# Shaping an antibody interface for a DUF6894 protein

The target was a DUF6894 domain-containing protein from Bradyrhizobium: MPRYHFKLVDSRRVSDYGLHELIDDTIAQIEAIKLARSLRAERPELSGQNYSISVTTEDGIGICVIPLDDI

The starting antibody Fv, numbered sequentially along each chain, was: VH: QVQLVQSGAEVKKPGASVKVSCKASGYKKTSFFMHWVRQAPGQGLEWMGYIVPVPAITKYNEKFKGKATMTSDTSASTAYMELSSLRSDDTAVYYCARFMARELLFEYWGQGTTVTVSS VL: DIVMTQSPSTLSASVGDRVTITCKASQSISDDTAWYQQKPGKAPKLLISDIDSLESGVPSRFSGSGSGTEFTLTISSLQPDDFATYFCQQRYRRIYTFGQGTKLEIK

Predicted complex (target, then binder):
């Protein structure tokens, strides 16, 4: 299965959420949205700070970007 | 090399609409933010909004809500901005841009699209 | 929303001069600010990101500084290529705001 790299990013900082084996790009996007919603609910201090979940392939090809404040 | 290439200049009458395109070329994170910026003749830069192509999230500057509609076609690596109900004060150069972020090494701007609205 | 106010609006200077352009935010900001150069008929060019980070290929005579509400762009020794309009930018809460611009003219 393909591996995807999940990160929480803003303009200056990166928090690494690791590599995940997922079926395809569609599933990776679904998981990114779930993570973004979970972070928004559980860590309200991230609001208004321009954080996003960035998902790439293991080789760094961009899959999706989920802005925390806009879902 | 990454480039943003915009559609050509447009001359429109008041009341019409226009759709400006912005095609990204080169291997890139096509899902990343695409911004639109306006510059009226002799004026400064105004941020209009952005689109994230996947999953098609938009955010508009309040000034341009109802005026501008941003869309994207990920398979064509192209972003679009449509301006409706054109007025003479919509005359400007419209840029697409990818502002620098941690995950981009460089910032990219399109060459600009001049939209002229006159009788 | 954050308003970015630049000063001066127009600055006349000579080759070799040291010049400073100031941008003031309407409230304290914790996010990145940037400085852009624009020449007539061209798209803006990023000079400085993250307050003081010089972009690749930008001459070292350009520098940025600031914190809180006040940010500056400094050109240590003006060259003929530096006569242009300069803009600051900030991105608080994903609302991107440019200053109104500073036109740097030859004296």
């Amino acid at each position: 299965m393909p591996r995807y790299h999940f990160k929480l990013v803003d303009s200056r900082r990166v928090s690494d959420y690791g590599l995940h084996e997922l079926i395809d790009d569609t599933i990776a996007q679904i998981e990114a949205i779930k993570l973004a919603r979970s972070l928004r609910a559980e860590r309200p201090e991230l609001s208004g700070q321009n954080y996003s979940i960035s998902v790439t392939t293991e080789d760094g090809i961009g899959i999706c970007v989920i802005p925390l404040d806009d879902i | 090399q990454v480039q943003l290439v915009q559609s050509g200049a447009e001359v429109k009458k008041p009341g019409a609409s226009v759709k400006v395109s912005c095609k990204a070329s080169g291997y890139k994170k096509t899902s990343f933010f695409m911004h639109w910026v306006r510059q009226a003749p002799g004026q400064g830069l105004e941020w209009m909004g952005y689109i994230v192509p996947v999953p098609a999230i938009t955010k508009y500057n309040e000034k341009f809500k109802g005026k501008a509609t941003m869309t994207s076609d990920t398979s064509a690596s192209t972003a679009y901005m449509e301006l409706s109900s054109l007025r003479s004060d919509d005359t400007a150069v419209y840029y697409c841009a990818r502002f620098m972020a941690r995950e981009l090494l460089f910032e990219y701007w399109g060459q600009g699209t001049t939209v002229t609205v006159s009788s | 929303d954050i308003v970015m106010t630049q000063s001066p609006s127009t600055l006349s200077a000579s080759v070799g001069d040291r010049v400073t352009i100031t941008c003031k935010a309407s409230q304290s900001i914790s996010d990145d600010t940037a400085w852009y150069q624009q020449k007539p008929g061209k798209a803006p060019k990023l000079l400085i990101s993250d307050i003081d980070s010089l972009e690749s290929g930008v001459p070292s005579r350009f520098s940025g500084s600031g914190s809180g509400t006040e940010f500056t762009l400094t050109i240590s020794s003006l060259q003929p290529d530096d006569f242009a309009t300069y803009f600051c930018q900030q991105r608080y809460r994903r609302i991107y705001t440019f200053g109104q611009g500073t036109k740097l003219e030859i004296k």

Every structure and every change in binding described here was a computed prediction, and none was measured.

## Light CDR-L1 and CDR-L3

The first mutant carried light S30->F + light R93->L, and predicted binding was weaker. In CDR-L1, light S30 had made no lasting contact, while light R93 in CDR-L3 had rested against target G48. With both polar side chains made hydrophobic, the antibody could not be placed reliably on the target, and neither substitution could be blamed alone.

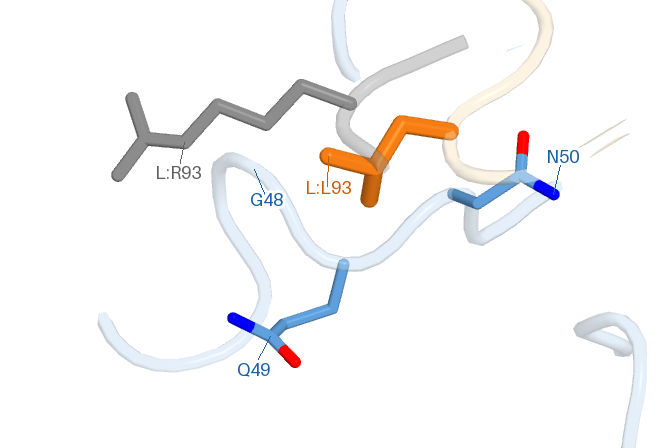
Light R93->L beside target G48, Q49 and N50, with the old side chain in gray, the new one in orange and target residues in blue. Only one of the repeated predictions is pictured each time, with dashes for its possible hydrogen bonds; the description keeps to bonds found in a majority of the models.

With light R94->K, again made in the starting design, predicted affinity decreased. This CDR-L3 arginine had hydrogen-bonded to target S52 and the backbone of N50 and Y51, while lying against N50 and P67. The lysine version gave no dependable model of the complex. Since the charge was unchanged, arginine's flat, branched group of hydrogen-bond donors was probably what mattered.

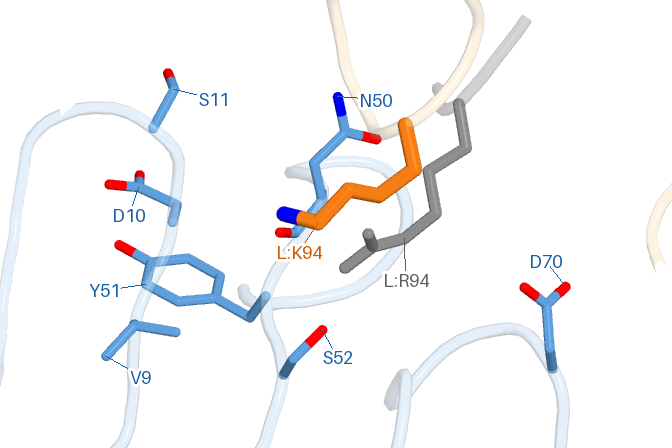
Light R94->K, overlaid on the earlier design's pose, near target N50, Y51 and S52.

## The CDR1 loops and heavy CDR-H3

Next came heavy S31->N + light S30->R, and computed binding went up sharply. In CDR-H1, heavy S31 had leaned on target C64. The asparagine met target Q29, and its backbone hydrogen-bonded to that of target I63 and V65, much as neighbouring strands pair. Heavy K28 also gained a salt bridge to target D25, although heavy Y50 lost its hydrogen bond to target D70.

Light R30, like the serine before it, had no regular partner. The contacts thus pointed toward the heavy substitution, but it was never tested alone. Both were carried forward.

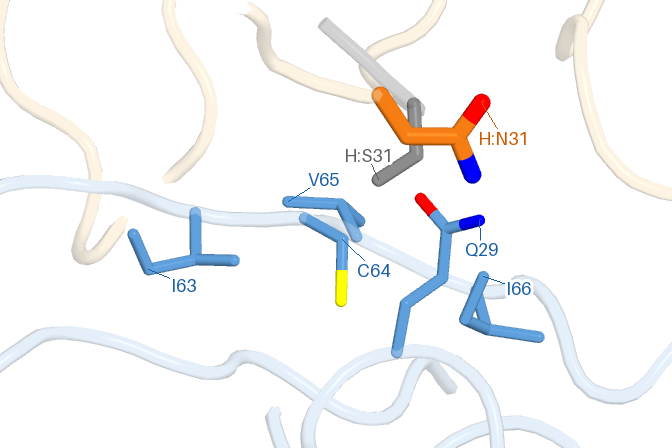
Heavy S31->N, with the old binder overlaid on the new pose, near target Q29, I63, C64 and V65.

On that new background, heavy R102->E + light D31->S was predicted to be severely damaging. Heavy R102 in CDR-H3 had hydrogen-bonded to the backbone of target S11; the glutamate instead contacted target V9 and D10. In CDR-L1, serine gave up the aspartate's hydrogen bond to target S11 and salt bridge to R12. The antibody also shifted, separating heavy K28 from target D25, so the cost may have spread beyond either site.

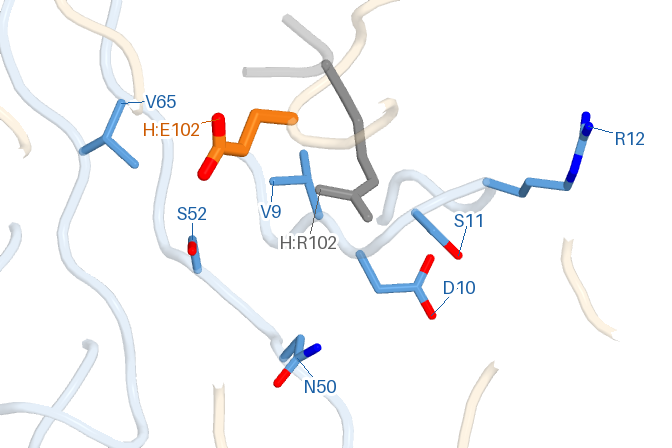
Heavy R102->E near target V9, D10, S11 and R12.

Predicted affinity decreased steeply with heavy E103->S. The CDR-H3 glutamate had lain against target V9, and with serine no trustworthy arrangement of the complex emerged. Serine is both shorter and uncharged, so lost reach or lost charge could have been responsible.

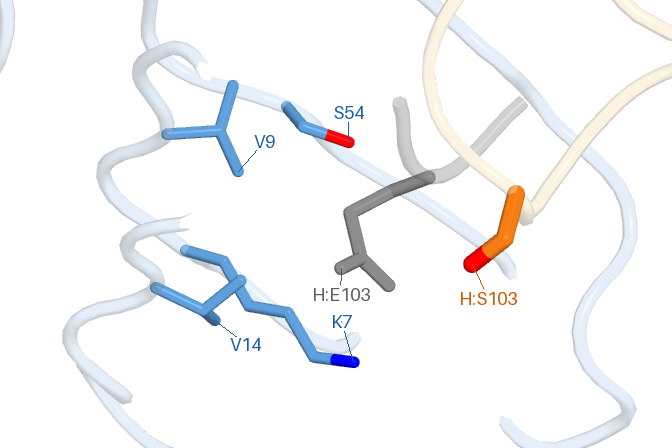
Heavy E103->S, overlaid on the earlier design's pose, near target K7, V9, V14 and S54.

## Heavy CDR-H2 and the target helix

Heavy P55->E made predicted binding much weaker. The proline had nestled against target I33 in the helix and I71 at the end of the chain. The mutant could not be positioned with confidence, but a charged carboxylate would plausibly suit those isoleucines poorly, and the loop may also have missed proline's rigidity.

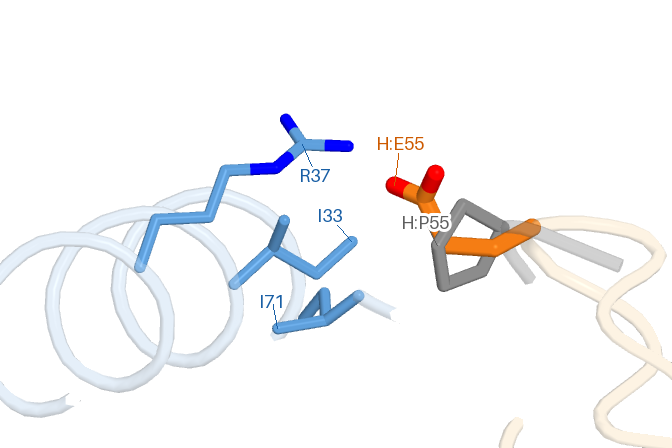
Heavy P55->E, overlaid on the earlier design's pose, near target I33, R37 and I71.

One position earlier, heavy V54->F was predicted to be damaging. Valine had only grazed target Q29, I33 and I66, whereas phenylalanine pressed against I33. That closer contact did not explain the loss, and valine stayed.

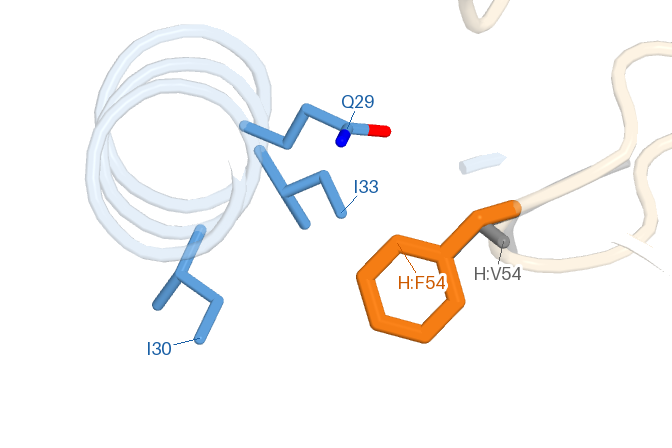
Heavy V54->F near target Q29, I30 and I33.

## Around target loop D10 to R13 and strand I63 to P67

With light D31->Y, predicted affinity increased. The CDR-L1 aspartate had formed a salt bridge with target R12 and a hydrogen bond with S11. Tyrosine instead lay against target D10 and R12 and hydrogen-bonded to D10 and R13, while light D50 picked up target S11. A ring tipped with a hydroxyl may have suited this loop of mixed charges better than a short acid. The mutant became the best design so far.

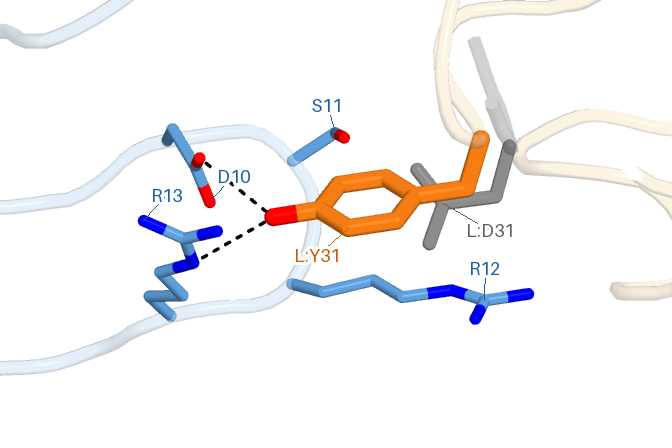
Light D31->Y near target D10, S11, R12 and R13.

Adding heavy F32->H + light Y92->F was predicted to be advantageous. In CDR-H1, phenylalanine had stretched along target G62 to V65, while the smaller, more polar histidine touched only V65. In CDR-L3, light Y92 had brushed target N50, and without its hydroxyl the ring brushed G48 as well. Light D32 also came close to the like charge of target D10. These contacts offered no clear reason for the gain, and neither substitution was isolated, but both were kept.

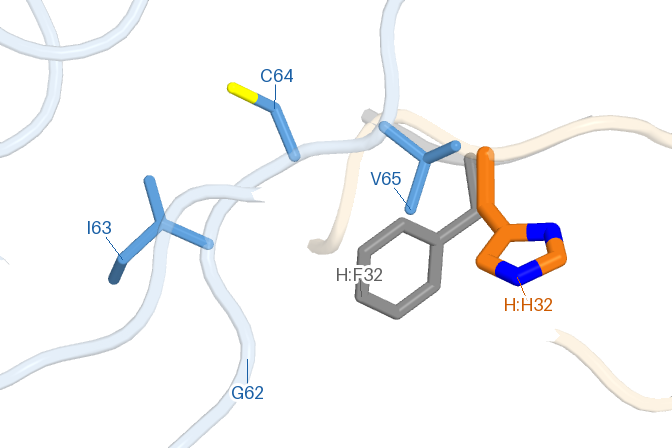
Heavy F32->H near target G62, I63, C64 and V65.

## Heavy CDR-H3 and CDR-H2

Computed binding went down sharply with heavy R102->N + heavy L104->Q, both in CDR-H3. The arginine had covered target V9 and V14 and hydrogen-bonded to the backbone of S11. Asparagine bonded to the backbone of target D10 and R13 but left the valines, suggesting that arginine's long hydrocarbon stem was useful. Heavy position 104 had no persistent target contact in either form, though an effect on loop shape remained possible.

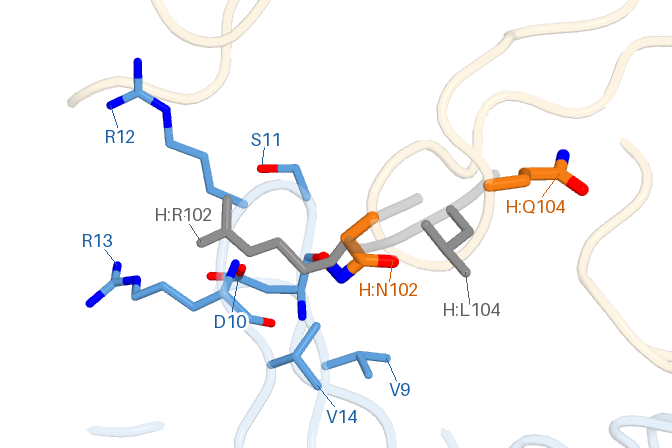
Heavy R102->N + heavy L104->Q, with the old binder overlaid on the new pose, near target V9 to V14.

In CDR-H2, heavy I57->F left predicted binding far weaker than in the best design so far. Isoleucine had fitted against target P67, D70 and I71, and phenylalanine retained only D70. Heavy K59 also lost its salt bridge to target D70, although heavy Y50 regained a hydrogen bond there. The target's tail seemed to favor a compact, branched side chain over a flat ring.

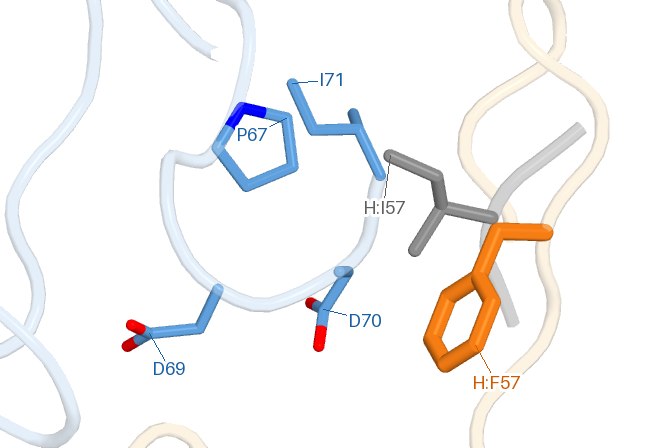
Heavy I57->F near target P67, D69, D70 and I71.

Heavy V52->Y, in the same loop, was predicted to be highly damaging. Valine had sat on target P67; tyrosine spread over V65, I66 and P67 and hydrogen-bonded to the V65 backbone. However, heavy F33 lost target V65, heavy I57 lost target P67, and heavy R102 lost target V14. The large ring apparently won its contacts at the expense of the surrounding fit.

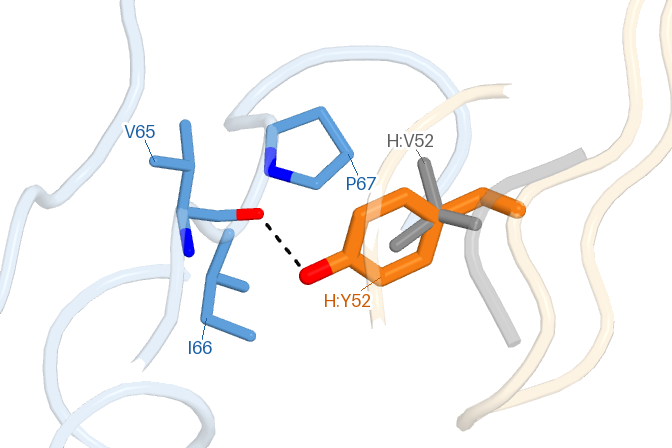
Heavy V52->Y near target V65, I66 and P67.

When heavy V54->F was tried in the updated design, predicted affinity decreased again. Valine here touched target Q29, and phenylalanine added I33. Meanwhile heavy P55 came away from target I71, and light R94 no longer rested on target D69. Both backgrounds hinted that a bulky ring fitted less comfortably beside the helix, even though it touched more of it.

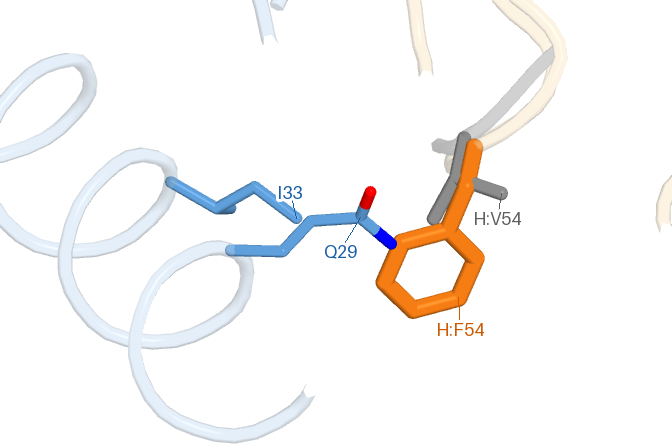
Heavy V54->F near target Q29 and I33.

For heavy V54->F + heavy I57->K, computed binding went down a long way. The original residues had contacted target Q29 and the P67, D70 and I71 patch, respectively, and the mutant had no credible binding geometry. Phenylalanine alone had cost less, so lysine probably added to the damage, perhaps by spoiling the nonpolar fit despite the nearby acid.

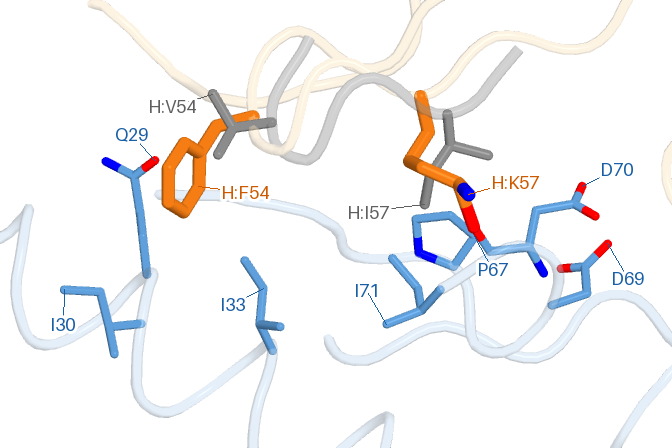
Heavy V54->F + heavy I57->K near target Q29, I33, P67, D70 and I71.

Heavy E103->S was also repeated in this design, and predicted binding was much weaker. By now the CDR-H3 glutamate formed a salt bridge with target K7, whereas serine held no stable contact. Together with the earlier loss, when glutamate had lain on target V9, this suggested that a long acidic side chain suited that strand.

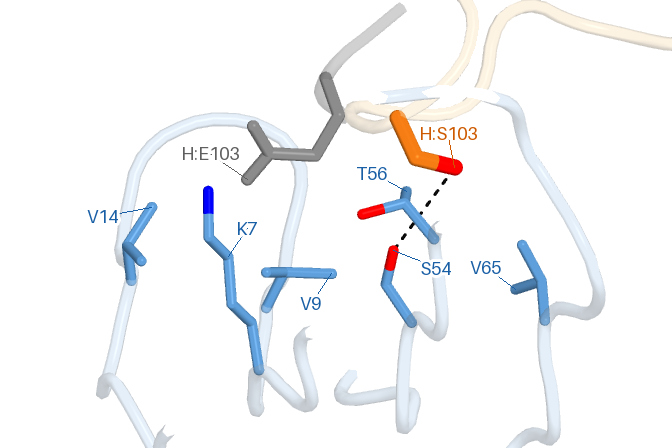
Heavy E103->S near target K7, V9, V14 and S54.

## Around target P67 and N50

The pair heavy V52->Y + light R91->Y greatly decreased predicted affinity. Heavy V52 had contacted target P67, and light R91 in CDR-L3 had hydrogen-bonded through its backbone to target N50. The new complex was too uncertain to interpret. Since the heavy substitution had been very costly alone, little could be learned about the light one.

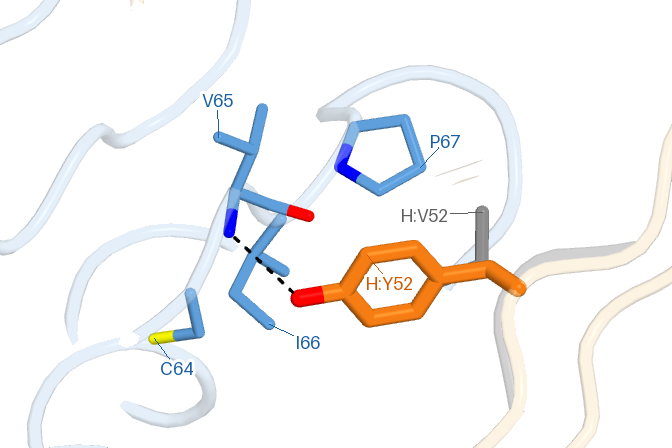
Heavy V52->Y near target C64, V65, I66 and P67.

Heavy I57->K + heavy L104->Q was predicted to be strongly damaging. The isoleucine had lain across target P67, D70 and I71, while the leucine had no consistent target partner. No reliable placement was found for the mutant. Losing isoleucine's fit would agree with the other results at heavy position 57, but the glutamine, never tested alone, could have contributed.

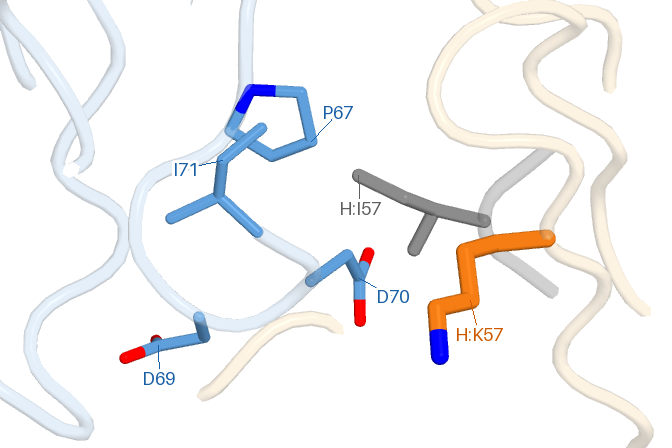
Heavy I57->K near target P67, D69, D70 and I71.

## The whole interface

The best design overall carried heavy S31->N + heavy F32->H + light S30->R + light D31->Y + light Y92->F. Its interface was modelled with confidence, and its predicted binding was far stronger than that of the starting design.

Its sequence was: VH: QVQLVQSGAEVKKPGASVKVSCKASGYKKTNHFMHWVRQAPGQGLEWMGYIVPVPAITKYNEKFKGKATMTSDTSASTAYMELSSLRSDDTAVYYCARFMARELLFEYWGQGTTVTVSS VL: DIVMTQSPSTLSASVGDRVTITCKASQSIRYDTAWYQQKPGKAPKLLISDIDSLESGVPSRFSGSGSGTEFTLTISSLQPDDFATYFCQQRFRRIYTFGQGTKLEIK

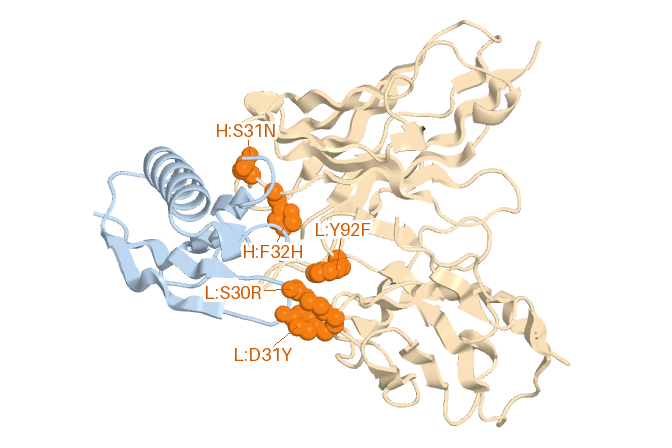
The whole final complex, with the target in pale blue, the binder in pale orange and side chains that differ from the start as orange spheres.

So what did this target want from a binder? Along its I63 to P67 strand, the predictions favored backbone pairing, seen with heavy N31, and ring contacts from heavy H32 and F33. Beside that, they favored compact nonpolar side chains in CDR-H2: heavy V52 on target P67, heavy V54 and P55 at the helix, and heavy I57 on the tail. Heavy K28 and K59 met target D25 and D70, though neither lysine was varied.

On the more polar surfaces, the predictions favored reach and hydrogen bonding. That meant glutamate at heavy 103 facing target K7, tyrosine at light 31 against target D10 to R13, and arginine at light 94 for target N50 to S52. Heavy R102 on the target's valines and light R30, which ended in a salt bridge with target D10, fitted this picture, although those positions were changed only in pairs.

The predictions argued against large aromatic rings at heavy 52, 54 and 57, against charge at heavy 55 and probably 57, and against serine at heavy 103 or even lysine at light 94. A side chain that gained contacts of its own often lowered predicted binding, so the predictions favored preserving the fit of the whole interface.